Biochemist: The target is alkyl hydroperoxide reductase C from the Terrabacteria group.

Target sequence: MSLLYKEVDDFEAYAYHQKQFKKITKKDLLGKWTLFFFYPADFTFVCPTELEDLQEKYQEFKKVNCEIYAISTDTHFAHKTWHDISENISKIEYPMIGDPTHSLTYDFDVFDENDGLAQRGSFIIDPEGKIVVYEVNAGNVGRNADELLRRLHACQFVYEHGDNVCPAKWKLGEKTIQTTIENIGK

Starting minibinder: GSSAGLSPEERRARRRELQRRAEEAYSTMSEELYAEFVEQMKGVEPESIEEFFELFLDWYAEQ

The predicted pose of the binder on its target:
Amino acid sequence: MSLLYKEVDDFEAYAYHQKQFKKITKKDLLGKWTLFFFYPADFTFVCPTELEDLQEKYQEFKKVNCEIYAISTDTHFAHKTWHDISENISKIEYPMIGDPTHSLTYDFDVFDENDGLAQRGSFIIDPEGKIVVYEVNAGNVGRNADELLRRLHACQFVYEHGDNVCPAKWKLGEKTIQTTIENIGK
Amino acid sequence: GSSAGLSPEERRARRRELQRRAEEAYSTMSEELYAEFVEQMKGVEPESIEEFFELFLDWYAEQ
């Protein structure tokens, strides 16, 4: 069953952010764009490279009114300790949500029953709390923050210009196709 | 203990119990004691959150 256009259910979770624990709810997502970036676990070898890649693009996400929440089934305490002892993770400025109850990983259909961890799922959520793009990667298939940003730009353009279509490989600033009665069948 | 041979369900239960114990220990320790733990973890690279919690709890038990 596709998750496209599903509105995020109410949730309450704690995140580690800027040396503090903060409560995050659905209300925090409304009125702005959100990237939910699920990853398997803290204290692993592969997850840090994706998280660092995402950090390198973080300011570009913020410039277009998009917050990033990285999410694993670890607790927000685990996220704090990872930040405290890892030089590379300490550089991450976006909030990291703990989902030890699996509420978010179940709702986004990224919970792996075999190991109790999150799959590598990336979800772009619009200002009304609806999922408009997502990708779930197998095993050790890493993600690309540049592609996530490109997809975000396309989602934002369509949201603001609902009668336009972003064609394949569309990047911000390129032409779109307007879906009007005059263009149908041409 | 050994986690070798645990079912996925048993691994999840073990992980959750370790997390509960670690959070309880953290809630009762001073900022200074926690900072000592962090300092001792420099150069130590646990390969899982379970290994991390086991190290934390073992260290805390010695305090």

Structural biologist: Every structure and outcome here is a computational prediction, not an assay result.

Biochemist: What does Arg12Glu/Arg15Ile/Ala22Arg do to the binder?

Structural biologist: Arg12 and Arg15 hydrogen-bond to the target backbone at Glu113 and Gly116, respectively, while Ala22 grazes the target's Phe77. The design ranks far lower than the starting sequence, with no reliable placement. Losing two positive charges beside an acidic loop may hurt, but no single replacement can be blamed.

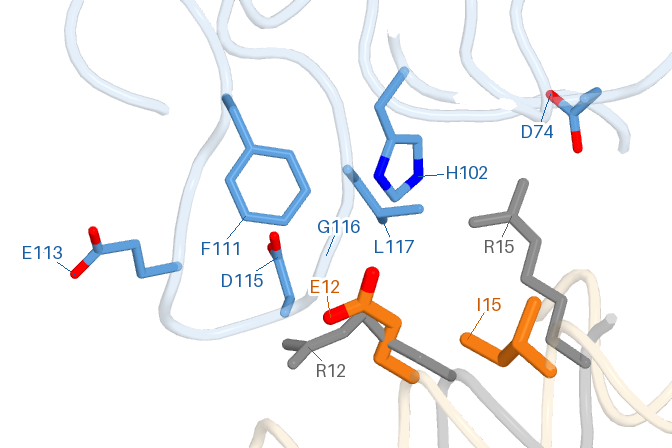
Arg12Glu and Arg15Ile near the target's Glu113, Asp115 and Gly116, with old side chains gray, new ones orange and target residues blue. The close-ups each come from a single predicted structure, whose polar contacts are dashed; a bond that most other predictions lack is treated as absent in the text.

Biochemist: What about Pro46Tyr?

Structural biologist: Pro46, in a binder loop, rests against the target's Phe43. This design ranks lower, and its binding position is uncertain. Proline's compact, rigid ring may shape the loop in a way tyrosine cannot.

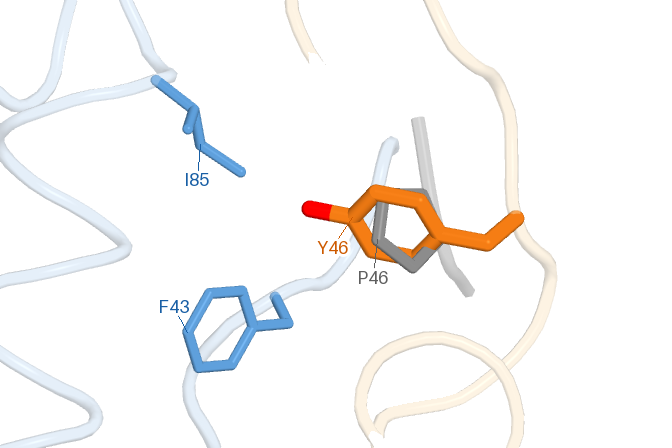
Pro46Tyr beside the target's Phe43 and Ile85.

Biochemist: And Phe52Met, in the third helix?

Structural biologist: Phe52 lies against the target's Phe43 and Thr81. The design ranks far higher and becomes the parent sequence for further replacements. Methionine keeps both contacts and adds the target's Ile85, probably because a flexible hydrophobic chain fits here more easily than a rigid ring.

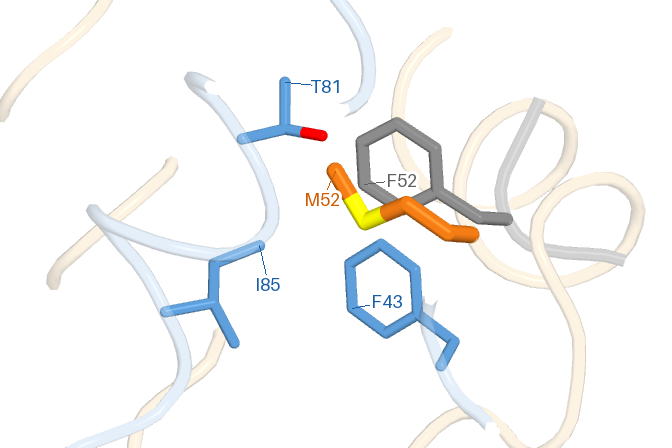
Phe52Met with the target's Phe43, Thr81 and Ile85.

Biochemist: How does Tyr26Phe/Ser48Thr/Phe56Arg fare?

Structural biologist: On the target, Tyr26 touches Phe77 and Lys80, Ser48 brushes Phe43, and Phe56 meets Phe77. It ranks far worse than the parent sequence. The binder shifts, Phe26 keeps only Phe77, and neither Thr48 nor Arg56 holds a contact. Putting a charge into aromatic packing is a plausible cause, though the replacements aren't separated.

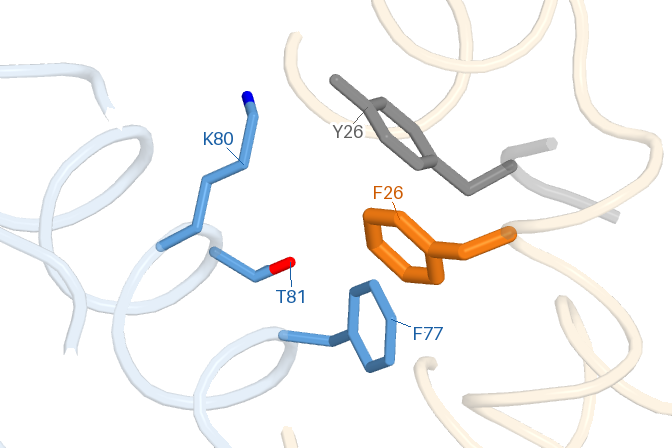
Tyr26Phe near the target's Phe77, Lys80 and Thr81.

Biochemist: What happens with Glu36Arg?

Structural biologist: Glu36, on the second helix, has no lasting contact with the target. The charge reversal ranks worse. Arginine makes none either, so the contacts don't explain it.

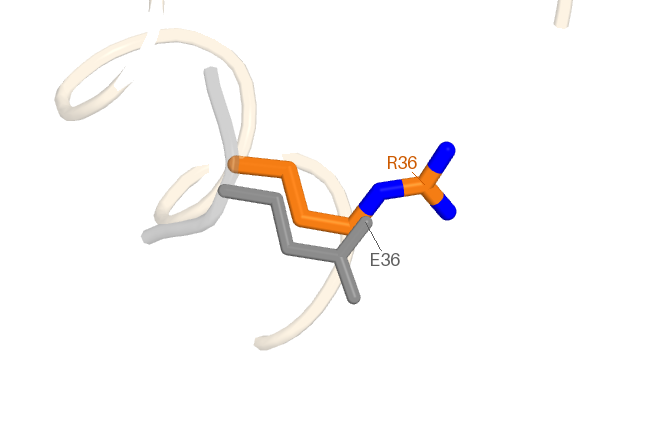
Glu36Arg, with no target residue close enough to draw.

Biochemist: And Pro46His?

Structural biologist: This again removes the proline touching the target's Phe43, and the design ranks far lower. Histidine still reaches Phe43, although the binder's Glu23 loses its hydrogen bond to the target's Thr75. Together with the tyrosine result, that suggests proline's shape matters more than simply making the contact.

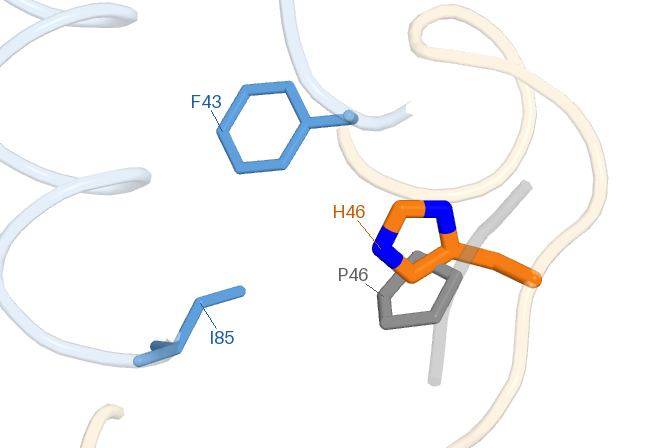
Pro46His beside the target's Phe43 and Ile85.

Biochemist: What comes of Phe53Gly?

Structural biologist: Phe53 covers the target's Phe77 and Ala78. With glycine, the design ranks far worse. Both contacts vanish, and the binder's Ile49 also leaves Ala78, while new polar contacts form elsewhere. Glycine probably leaves a cavity and loosens the helix.

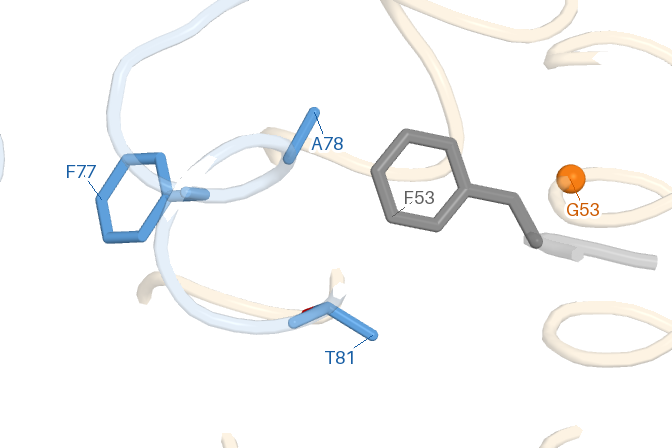
Phe53Gly by the target's Phe77, Ala78 and Thr81.

Biochemist: How about Ala22Ser?

Structural biologist: Ala22 only skims the target's Phe77. The ranking is essentially unchanged, so the parent sequence stays. Serine skims the same ring, suggesting that either small residue fits.

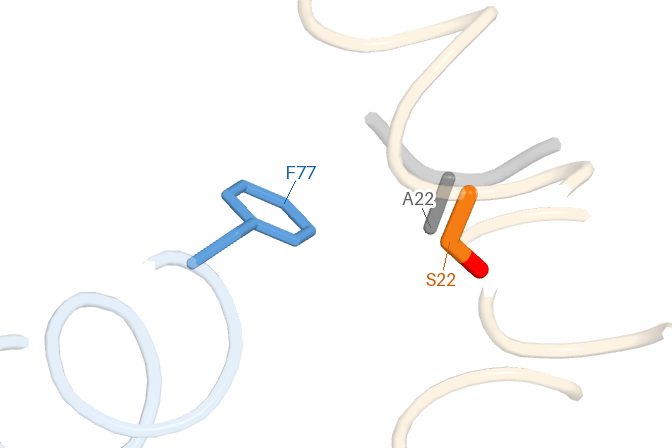
Ala22Ser next to the target's Phe77.

Biochemist: What does Gln19Lys do?

Structural biologist: Gln19, on the first helix, lightly touches the target's Asp74 and Thr75. Lysine ranks far lower, with no dependable arrangement of the complex. A nearby aspartate might seem inviting, but the site may need glutamine's particular reach and neutral amide.

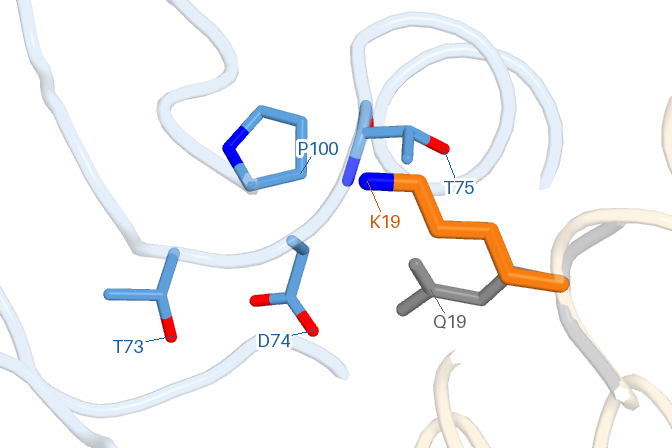
Gln19Lys, overlaid on the parent sequence's pose, near the target's Thr73, Asp74, Thr75 and Pro100.

Biochemist: And Gly1Ser/Glu23Thr/Ser27Glu?

Structural biologist: Gly1 and Ser27 have no persistent target contacts; Glu23 hydrogen-bonds to the target's Thr75 and touches its Phe77. This combination ranks far better and is the new parent sequence. Thr23 gives up that bond but keeps Phe77, which Glu27 now also meets, while Ser1 stays free. The binder's Tyr26 trades the target's Lys80 for a hydrogen bond to Thr81, and its Met52 lets go of Ile85. A better fit around Phe77 may be responsible, but no replacement earns the credit alone.

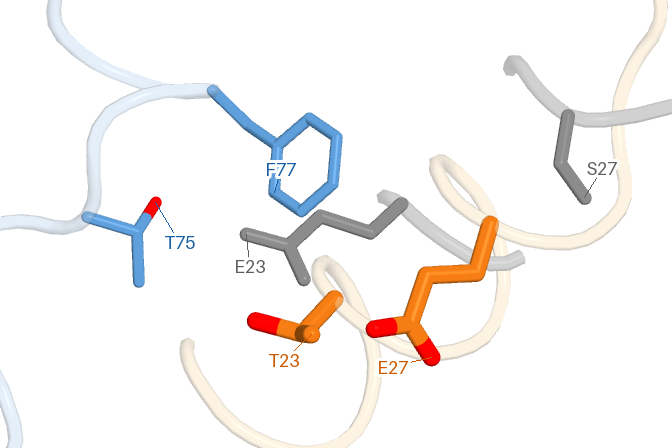
Glu23Thr and Ser27Glu by the target's Thr75 and Phe77.

Biochemist: What about Arg12Ala/Arg16Glu/Tyr60Leu?

Structural biologist: Arg12 now lies against the target's Phe111, Asp115 and Gly116, with a salt bridge and a backbone hydrogen bond to Glu113. Arg16 hydrogen-bonds to the target's His102, and Tyr60 makes no regular contact. The design ranks about level with the parent sequence, which is kept. Ala12 retains only Asp115, Glu16 just brushes His102, and Leu60 stays off the target. Those polar bonds may add little, perhaps because water competes for them.

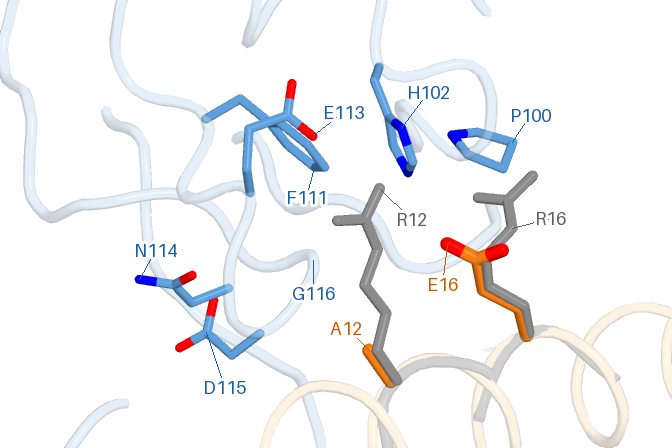
Arg12Ala and Arg16Glu near the target's His102, Phe111, Glu113 and Asp115.

Biochemist: And Arg12Ala alone?

Structural biologist: It removes the same links to the target's loop from Phe111 to Gly116, and again the ranking hardly moves. Alanine touches only the target's Asp115, so this arginine looks dispensable despite its many contacts. The parent sequence stands.

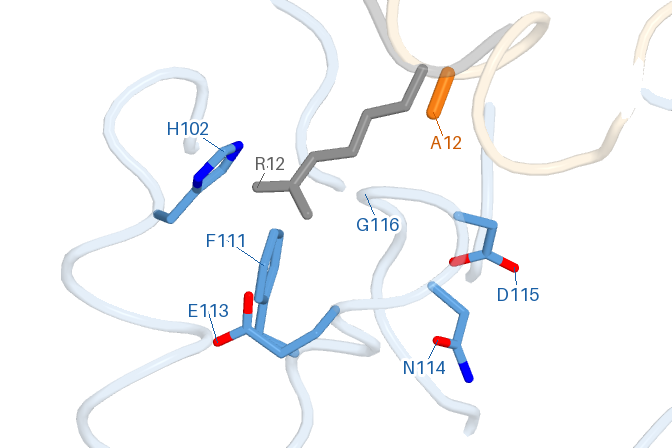
Arg12Ala facing the target's Phe111, Glu113, Asp115 and Gly116.

Biochemist: How does Met52Gln compare?

Structural biologist: Met52 sits against the target's Phe43 and Thr81. Glutamine ranks lower. It keeps Phe43 but loses Thr81; although similar in length, its polar amide probably suits this greasy patch less well.

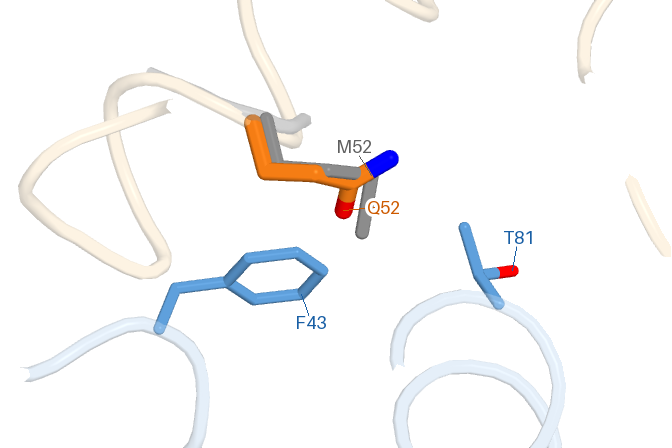
Met52Gln with the target's Phe43 and Thr81.

Biochemist: What about Glu24Ala?

Structural biologist: Glu24 doesn't engage the target. The design ranks about the same and isn't carried forward. Alanine makes no contact either, consistent with a tolerant position outside the interface.

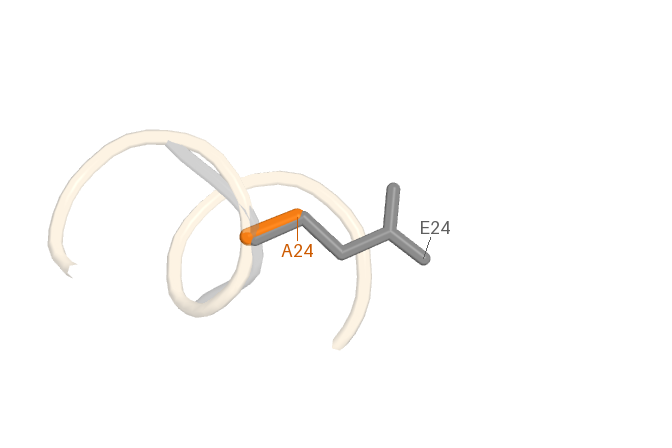
Glu24Ala, with no target residue near enough to show.

Biochemist: And Pro8Gln?

Structural biologist: Pro8 makes glancing contact with the target's Asn114. There is no real change in rank, and the parent sequence remains. Glutamine settles against the target's Asn114 and Asp115, but extra contact at this edge apparently brings little.

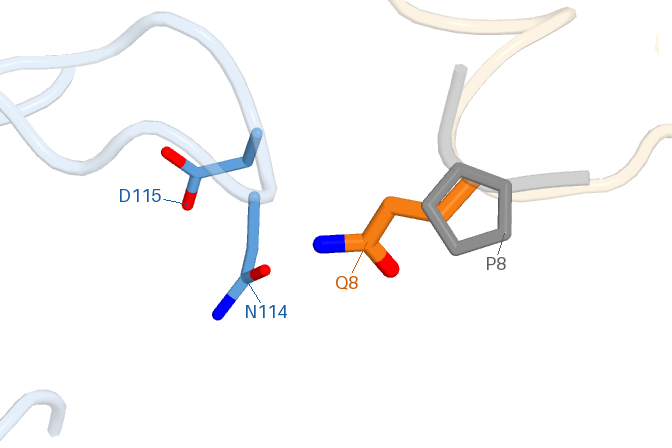
Pro8Gln near the target's Asn114 and Asp115.

Biochemist: What happens with Pro8Thr/Tyr26Ile/Val38Arg?

Structural biologist: On the target, Pro8 grazes Asn114, Tyr26 contacts Phe77 and hydrogen-bonds to Thr81, and Val38 touches Asp84. The design ranks far worse and cannot be placed with confidence. Since position 8 tolerates glutamine, I suspect the lost tyrosine or the bulky arginine, but neither is isolated.

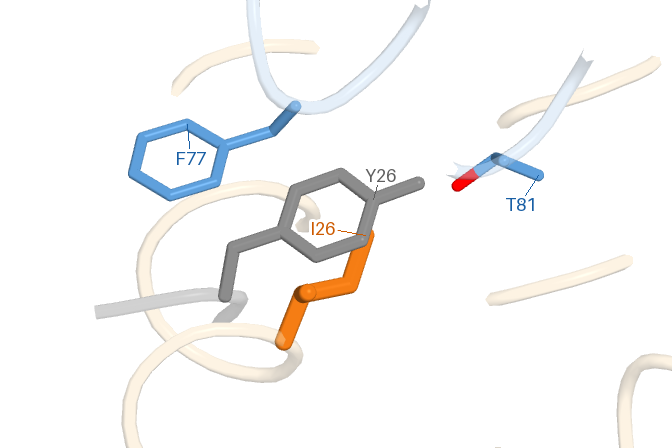
Tyr26Ile beside the target's Phe77 and Thr81.

Biochemist: How about Tyr34Gln?

Structural biologist: Tyr34, on the second helix, lies along the target's Lys80 and Asp84 and hydrogen-bonds to that aspartate. Far lower is where this design ranks, with no trustworthy docking position. Glutamine can hydrogen-bond too, but probably lacks the reach and broad packing surface of tyrosine.

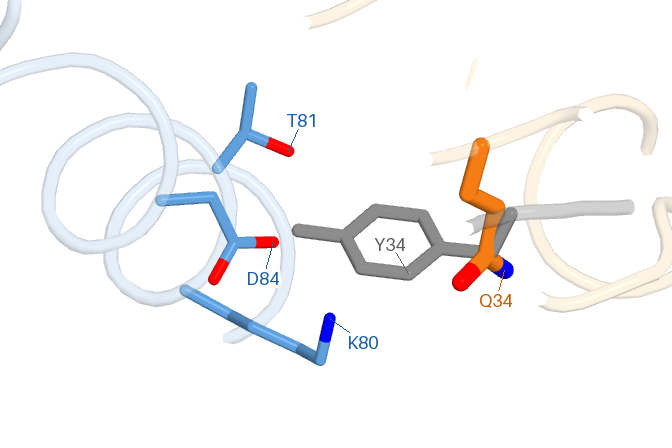
Tyr34Gln with the target's Lys80, Thr81 and Asp84.

Biochemist: And Gln19Asn?

Structural biologist: Gln19 now rests against the target's Thr75. The shorter amide ranks far worse. Asparagine still touches Thr75, but the binder's Arg15 leaves the target's Asp115 backbone for Thr73 and Asp74, and its Arg12 also loses Asp115. Given the lysine result, glutamine's length and chemistry may together keep this helix seated.

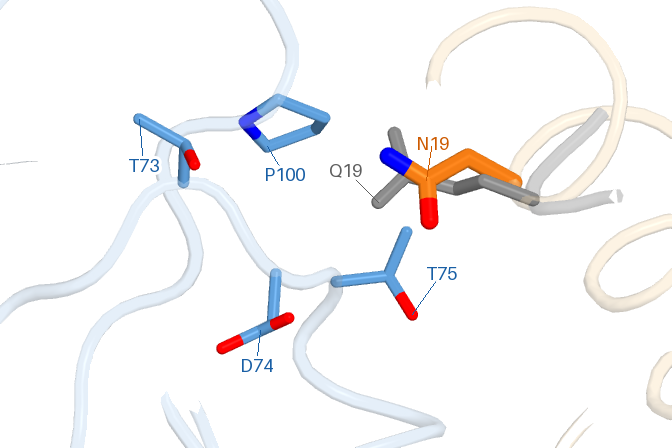
Gln19Asn near the target's Thr73, Asp74, Thr75 and Pro100.

Biochemist: Which design is best overall?

Structural biologist: The one carrying Phe52Met and Gly1Ser/Glu23Thr/Ser27Glu. It ranks far higher than the start, and its interface is confidently predicted.

Final sequence: SSSAGLSPEERRARRRELQRRATEAYETMSEELYAEFVEQMKGVEPESIEEMFELFLDWYAEQ

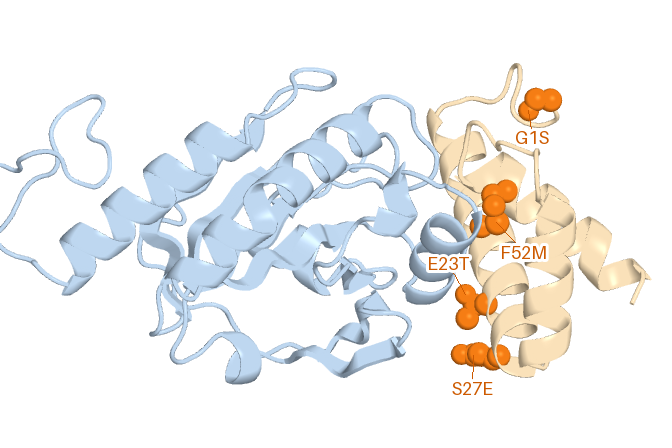
The final complex, with the target pale blue, the binder pale orange and side chains differing from the start as orange spheres.

Biochemist: So what does this target want from a binder?

Structural biologist: The predictions favor close, largely hydrophobic packing over the target's Phe43 and its helix from Phe77 to Ile85. Around Phe43, the binder does best with proline at 46 and flexible, nonpolar methionine at 52, alongside Ile49. The target's Phe77 is met by Thr23, Tyr26 and Glu27, though their separate contributions are unresolved. Farther along, tyrosine at 34 supplies both a ring for the target's Lys80 and a hydrogen bond for its Asp84, while the binder's Val38 and Met41 cover Asp84 and Ile85. Beside the target's Thr75, glutamine is favored at binder position 19.

The predictions argue against bulky rings at 46, phenylalanine or glutamine at 52, glycine at 53, glutamine at 34, lysine or asparagine at 19, and arginine at 36. Binder positions 8, 12, 22 and 24 each tolerate the single replacement tried. Contacts alone are a poor guide to predicted binding: Arg12 can give up a salt bridge without evident cost, whereas even shortening Gln19 by one carbon ranks far lower.